The target is a DUF4265 domain-containing protein from Actinomycetes, possibly a single domain of it.

Target sequence: MSEADSGTGANEQFVKVVFELQQDDDGWPPVGREGLWAVPVTADTVRLDNTPWFARNVASGDLFRVHRSEDGQLVADERLEWSGNCTIRIIPFADGALGGSRQRVLDLFAPLGVTGEGLQQFGMVALDVPPDADLAAVKRQLRDGARDGWWDYEEGCVGDAWLEAEPQDRDV

Starting nanobody, numbered sequentially like the target: QVQLQESGGGLVQPGGSLRLSCAASGTSVRLLSLGWYRQAPGKERELVASIFVTGSTKYAESVEGRFTISRDNVKNTLYLQMNSLKPEDTAMYYCRDFKEGSWGQGTQVTVSS

Here is the predicted structure of the unmutated complex.
């Protein structure tokens, strides 16, 4: 059965939202701000439309409160609602089986319904894992790759379903 | 091009501590994702600890709670603090830049009972 398309409002538009990043005492992450694309929802809220490279505990589809700075930029304040998507970041090793290829990482996860994007400057891939993906399968593929020397990875934004899919201390 | 130089290895008794250093040049350590590896005779190199450019850290199960990875952006140096050392920690230790795959030359750690 096809669904009726009634969710399309007038002229969907994308805006850039700046996330001010909290750097640790060592200056990590190496940038103080990150811009993400979003769709306005109300006058002071947006829904994110891409996956962050650096912002922690932020995922594509999240609802955020924003304000406009004196410079005219939209700046993210608090997250109002988590989308249910997980953000996972991977650094494929140049001497691993994938040869450091960010595209081959993306190709490996695509059959699991996972999307993502590569960032050449840091040799990194950010994955967007939807809540209806087989989270246990995604998590196993990450752990197997790390064990086999293909990559290292981090959990940038995850929830209880992800954590419960496998025990947290099995990753080491 | 990233150049990496390890130091701080040595001979230590079980239960002792060492702090390894990895001096970087050619770029700032704050722009890198980095790791410490070790290789015992006859074994493959294994990842011991890593720190992502995002600031996240991870540890191998065998060293979690005993080892700490850190860095100093002013000195442009990555560290591995190793506490409660055991004979099975005996290995050549290497630091590695994940993006280019650059390795240091290694520093020997020997834990002798």
């Amino acid at each position: 059965m096809s669904e009726a398309d009634s969710g399309t409002g007038a002229n969907e538009q994308f805006v850039k939202v700046v996330f001010e990043l909290q750097q640790d005492d060592d200056g990590w992450p190496p940038v103080g701000r990150e811009g993400l694309w979003a769709v306005p929802v109300t006058a002071d809220t947006v829904r994110l439309d891409n996956t962050p490279w650096f912002a922690r505990n932020v995922a594509s589809g999240d609802l955020f409160r924003v304000h406009r700075s004196e410079d005219g930029q939209l700046v993210a304040d608090e997250r109002l609602e988590w989308s249910g998507n997980c953000t996972i970041r991977i650094i494929p090793f140049a001497d691993g089986a994938l040869g450091g290829s960010r595209q081959r990482v993306l190709d490996l996860f695509a059959p699991l319904g996972v999307t993502g994007e590569g960032l050449q400057q840091f040799g990194m891939v950010a994955l967007d894992v939807p809540p209806d993906a087989d989270l246990a399968a995604v998590k196993r593929q990450l752990r197997d790759g790390a064990r086999d020397g293909w990559w290292d990875y981090e959990e940038g934004c995850v929830g209880d379903a992800w954590l419960e899919a496998e025990p947290q201390d099995r990753d080491v | 091009q990233v150049q990496l130089q390890e130091s701080g290895g040595g001979l230590v008794q079980p239960g002792g501590s060492l702090r390894l250093s990895c001096a970087a040049s050619g770029t700032s350590v704050r722009l890198l994702s980095l790791g410490w590896y070790r290789q015992a005779p006859g074994k493959e190199r294994e990842l011991v600890a890593s720190i992502f450019v995002t600031g996240s850290t991870k540890y191998a199960e065998s060293v979690e709670g005993r080892f700490t990875i850190s860095r100093d952006n002013v000195k442009n140096t990555l560290y591995l603090q190793m506490n409660s050392l055991k004979p099975e920690d005996t290995a050549m230790y290497y630091c590695r830049d994940f993006k280019e795959g650059s390795w240091g030359q290694g520093t020997q750690v020997t834990v002798s009972s």

All structures and binding outcomes here are computed, so however reasonable they look, none has been measured.

## Trial 1: position 33

Q: What does S33→G in the binder's CDR1 do to the starting design, our first template?

A: It ranks worse. The serine only grazes target I91, and with glycine the nanobody cannot be placed reliably. So faint a contact explains little, though glycine may loosen the backbone. The template keeps S33.

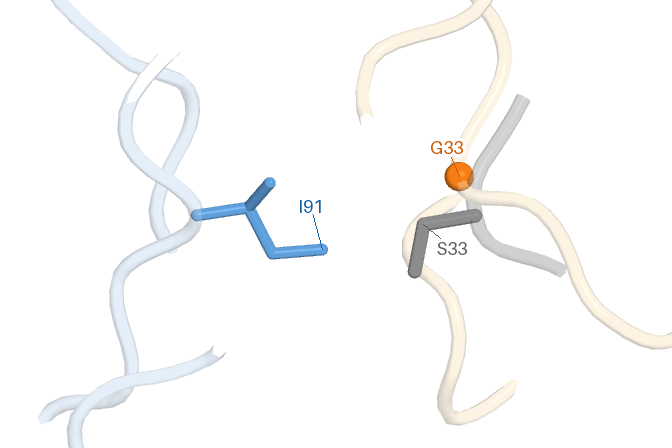
S33→G near target I91, with the old side chain gray, the new one orange and target residues blue. These views use one predicted model apiece and draw its polar contacts as dashes; the description keeps to bonds found in a majority of the models.

## Trial 2: positions 32 and 50

Q: How does the binder fare with L32→F + S50→L?

A: The pair ranks far worse. L32 in CDR1 has no lasting contact with the target, while S50 in CDR2 hydrogen-bonds to target D152, which leucine cannot do. The variant's binding position is uncertain, and either change could be responsible. Neither is kept.

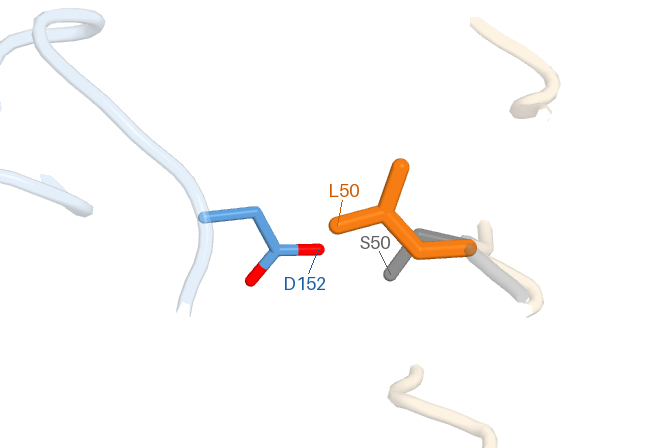
S50→L beside target D152, with the variant overlaid on the earlier design's pose.

## Trial 3: position 98

Q: What happens with F98→K in the binder's CDR3?

A: It is expected to hurt badly. The phenylalanine lies against target I91 and F93, and the lysine variant has no dependable placement. A flexible, charged side chain is probably a poor substitute for a ring on this hydrophobic patch. F98 stays.

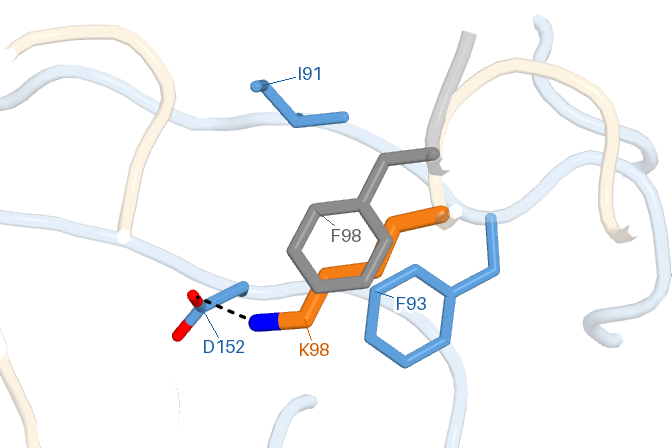
F98→K with target I91, F93 and D152.

## Trial 4: positions 30 and 53

Q: Where does R30→S + V53→I rank against the template?

A: It ranks worse. Binder R30 in CDR1 hydrogen-bonds to the backbone of target G27 and P30, and V53 in CDR2 nestles among target P30, F54, F122 and M124. Serine shortens one side chain and isoleucine enlarges the other. No trustworthy complex emerges, and this trial alone cannot separate the effects. The template is unchanged.

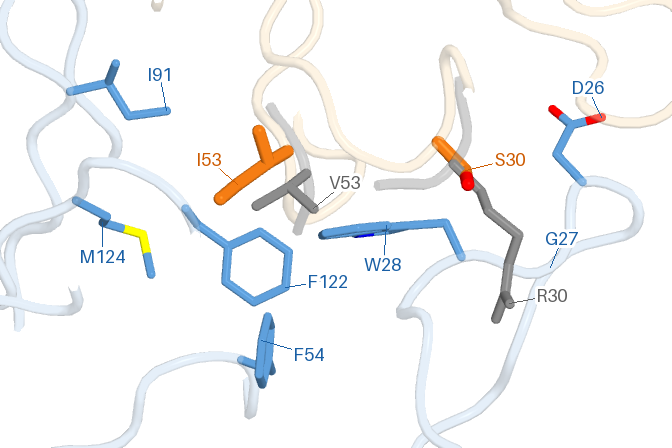
R30→S + V53→I among target residues including G27, W28, F54, F122 and M124.

## Trial 5: positions 52 and 96

Q: What is the effect of F52→Q + R96→S in the binder?

A: Together they are expected to hurt a great deal. F52 in CDR2 rests against target I91, D152, Y153 and E154. R96 in CDR3 leans on target F93 and forms a salt bridge with target D95. The variant gives up both the ring and the charge and cannot be positioned with confidence. Either loss might suffice, and both changes are dropped.

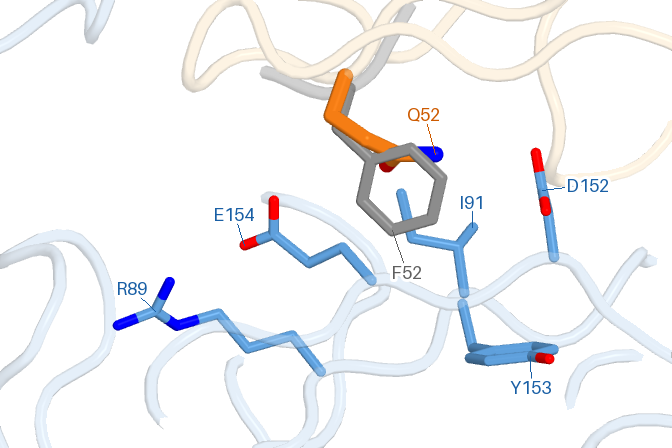
F52→Q near target I91, D152, Y153 and E154, with the variant superimposed on the earlier design's pose.

## Trial 6: position 58

Q: How does K58→R in the binder's CDR2 compare?

A: Arginine ranks worse. Like lysine, it forms a salt bridge with target D152 and a hydrogen bond to the backbone of target Y153, and it also presses against Y153. Elsewhere, binder V53 gains contact with target W28 while binder K99 loses target F122. These contacts do not clearly explain the drop. The template retains K58.

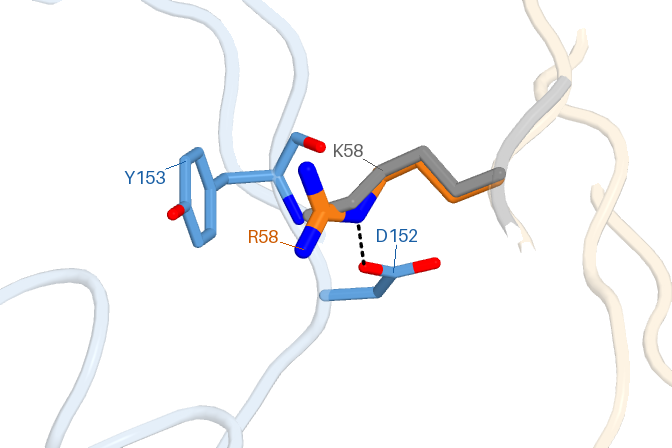
K58→R beside target D152 and Y153.

## Trial 7: position 30

Q: What follows from R30→H in the binder?

A: The design ranks far worse. Arginine reaches the backbone of target G27 and P30 and lies against that proline, whereas the histidine variant has no reliable binding position. A rigid ring may fit this target loop less easily than a flexible chain does. Histidine is not adopted.

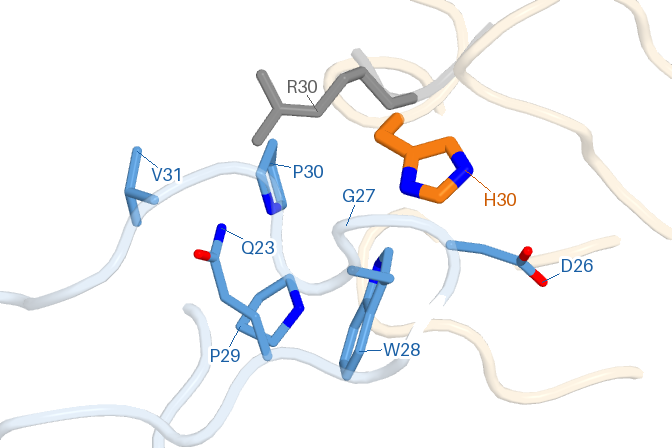
R30→H by the target loop containing D26, G27, W28, P29 and P30.

## Trial 8: positions 52 and 55

Q: What comes of F52→P + G55→D in the binder's CDR2?

A: A large loss is predicted. Proline removes the ring that covers target I91 and D152 to E154, and it constrains the backbone. Aspartate adds bulk and charge where glycine just brushes target W28. The resulting complex is too uncertain to read, and the blame cannot be divided. The template stands.

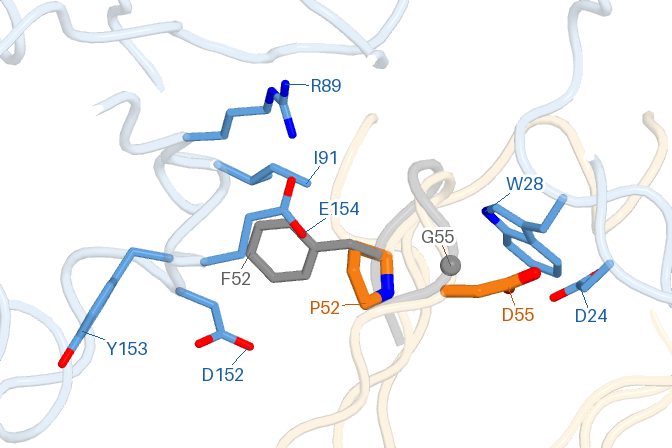
F52→P + G55→D near target W28, I91 and D152 to E154, with the variant set on the earlier design's pose.

## Trial 9: position 30

Q: How does the binder do with R30→S alone?

A: This change is expected to help. Serine gives up arginine's hydrogen bonds to the target backbone and settles against target W28. Binder V53 also gains contact with W28, binder S33 with target I91 and binder T54 with target M124, although binder K99 loses target F122.

A small side chain may let the surfaces fit more closely than arginine or histidine allows. The result also points to V53→I as the liability in trial 4, at least alongside serine. R30→S enters the template.

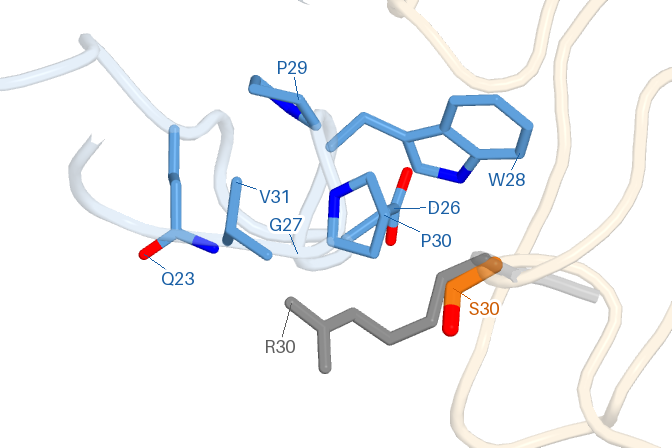
R30→S by target D26, G27, W28, P29 and P30.

## Trial 10: position 96

Q: What does R96→H do to the updated template?

A: It ranks worse. Binder R96 lies against target F93 and pairs with target D95, but the shorter, mostly neutral histidine only skims D95. A new backbone hydrogen bond between binder F98 and target A94 apparently does not make up for this. R96 remains.

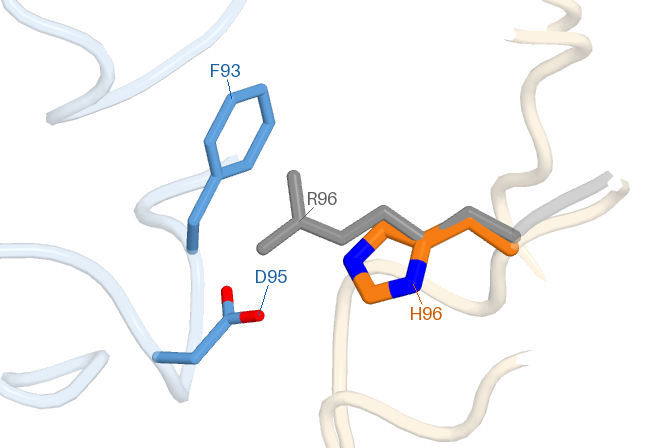
R96→H with target F93 and D95.

## Trial 11: positions 31 and 96

Q: How does L31→Y + R96→H fare in the binder?

A: The combination is expected to hurt. Tyrosine in CDR1 touches target P30 and F122, just as leucine does. Histidine now hydrogen-bonds to target D95, but the salt bridge and the contact with target F93 are gone. Binder S30 gains contact with target P30, and binder F98 again bonds to the backbone of target A94. Since R96→H ranks worse alone, it may account for the result, leaving tyrosine's effect unclear. Neither is carried forward.

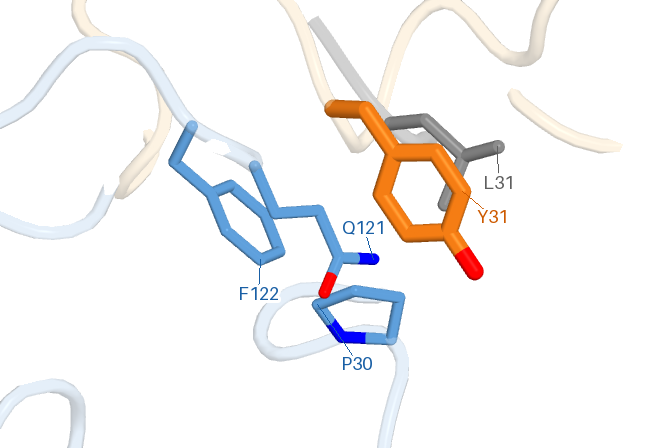
L31→Y beside target P30, Q121 and F122.

## Trial 12: position 52

Q: What is the result of F52→Y in the binder?

A: Tyrosine ranks far worse. Phenylalanine sits against target I91, D152, Y153 and E154, and adding just a hydroxyl leaves the nanobody without a convincing placement. The site may lack room for that group, or a partner for it. The template keeps F52.

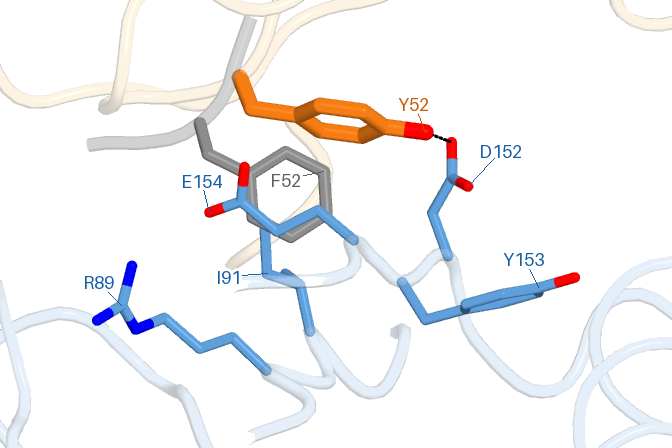
F52→Y among target R89, I91, D152, Y153 and E154.

## Trial 13: positions 52 and 101

Q: Where does the binder land with F52→D + G101→S?

A: It is expected to be badly hurt. Aspartate replaces the ring with a negative charge near target D152 and E154, while serine replaces a CDR3 glycine that only lightly meets target A94 and D95. The complex cannot be modelled with confidence. Every replacement of F52 so far ranks far worse, making it the likelier cause, though serine is not tested alone. Both are discarded.

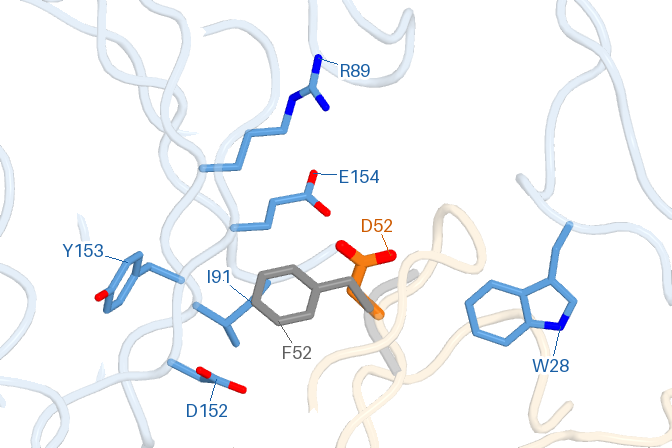
F52→D near target I91, D152, Y153 and E154, with the variant overlaid on the earlier design's pose.

## Trial 14: positions 58 and 99

Q: What do K58→R + K99→L do to the binder?

A: They rank far worse. Arginine keeps the salt bridge to target D152 and touches target Y153, but loses the hydrogen bond to its backbone. In CDR3, leucine cannot make lysine's hydrogen bond to the backbone of target Q121, and it only grazes that region.

New contacts from binder F52, T54 and S56 to target R89, W28 and E154, respectively, do not rescue the design. K58→R alone ranks worse on the earlier template, so leucine may be adding to that cost. Both lysines stay.

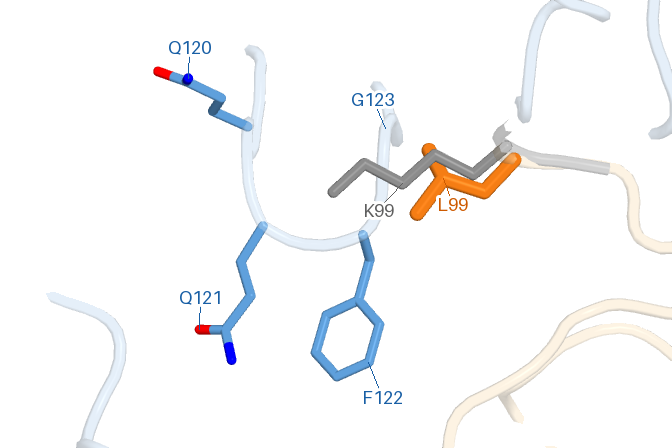
K99→L beside target Q120, Q121, F122 and G123.

## Trial 15: positions 50 and 98

Q: What is the outcome of S50→D + F98→Y in the binder?

A: The pair ranks far better. Tyrosine preserves the ring's contacts with target I91 and F93, and its backbone hydrogen-bonds to that of target A94. Framework W103 of the binder gains a hydrogen bond to target D95, while binder V53 loses its side-on contact with target W28.

Aspartate trades serine's hydrogen bond to target D152 for a nearby like charge, which would normally be unfavorable. The contacts therefore do not fully explain the gain, and neither change can be credited alone. Both enter the template.

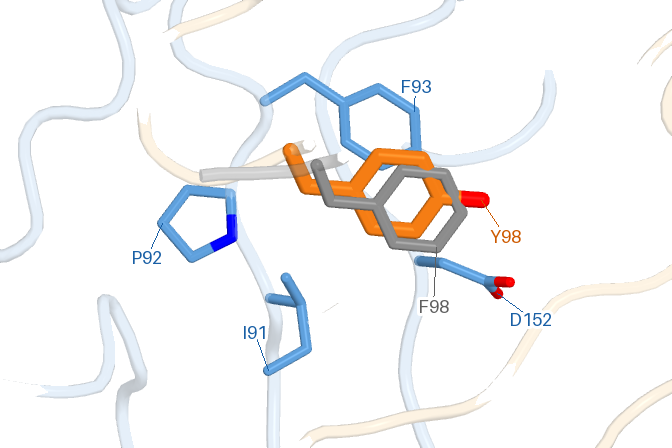
F98→Y with target I91, P92, F93 and D152.

## What this target wants

The best design carries R30→S + S50→D + F98→Y. It ranks far better than the start, and its interface is predicted with confidence.

Final sequence: QVQLQESGGGLVQPGGSLRLSCAASGTSVSLLSLGWYRQAPGKERELVADIFVTGSTKYAESVEGRFTISRDNVKNTLYLQMNSLKPEDTAMYYCRDYKEGSWGQGTQVTVSS

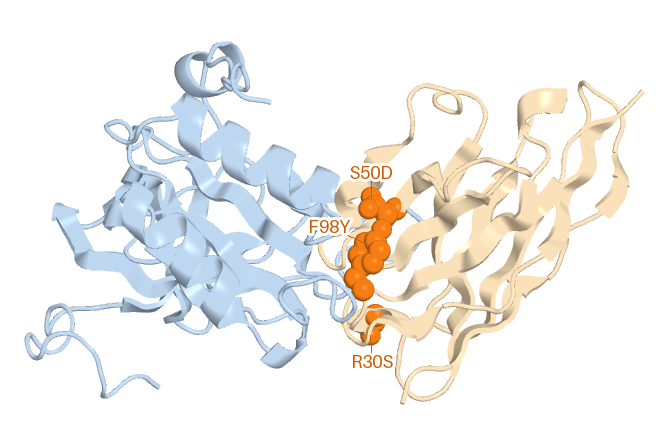
The final complex, with the target pale blue, the binder pale orange and side chains that differ from the start as orange spheres.

The predictions favor aromatic rings around target I91: phenylalanine specifically at binder position 52, and tyrosine or phenylalanine at 98, which also meets target F93. They favor positive side chains facing the target's aspartates, with binder R96 at D95 and binder K58 at D152. Binder K99 and its hydrogen bond to the backbone of target Q121 also appear worth keeping.

Small residues are preferred at binder position 30, where serine meets target W28, and probably at 53, where valine fits against target F122 and M124. Binder T54 and S56, never varied, supply hydrogen bonds to target E154. Binder D50 is supported only together with Y98.

The predictions argue against replacing binder F52, and against histidine at 30 or 96, lysine at 98 and glycine at 33. Even conservative changes such as F52→Y and K58→R are expected to hurt, so similar chemistry is no guarantee of a similar fit.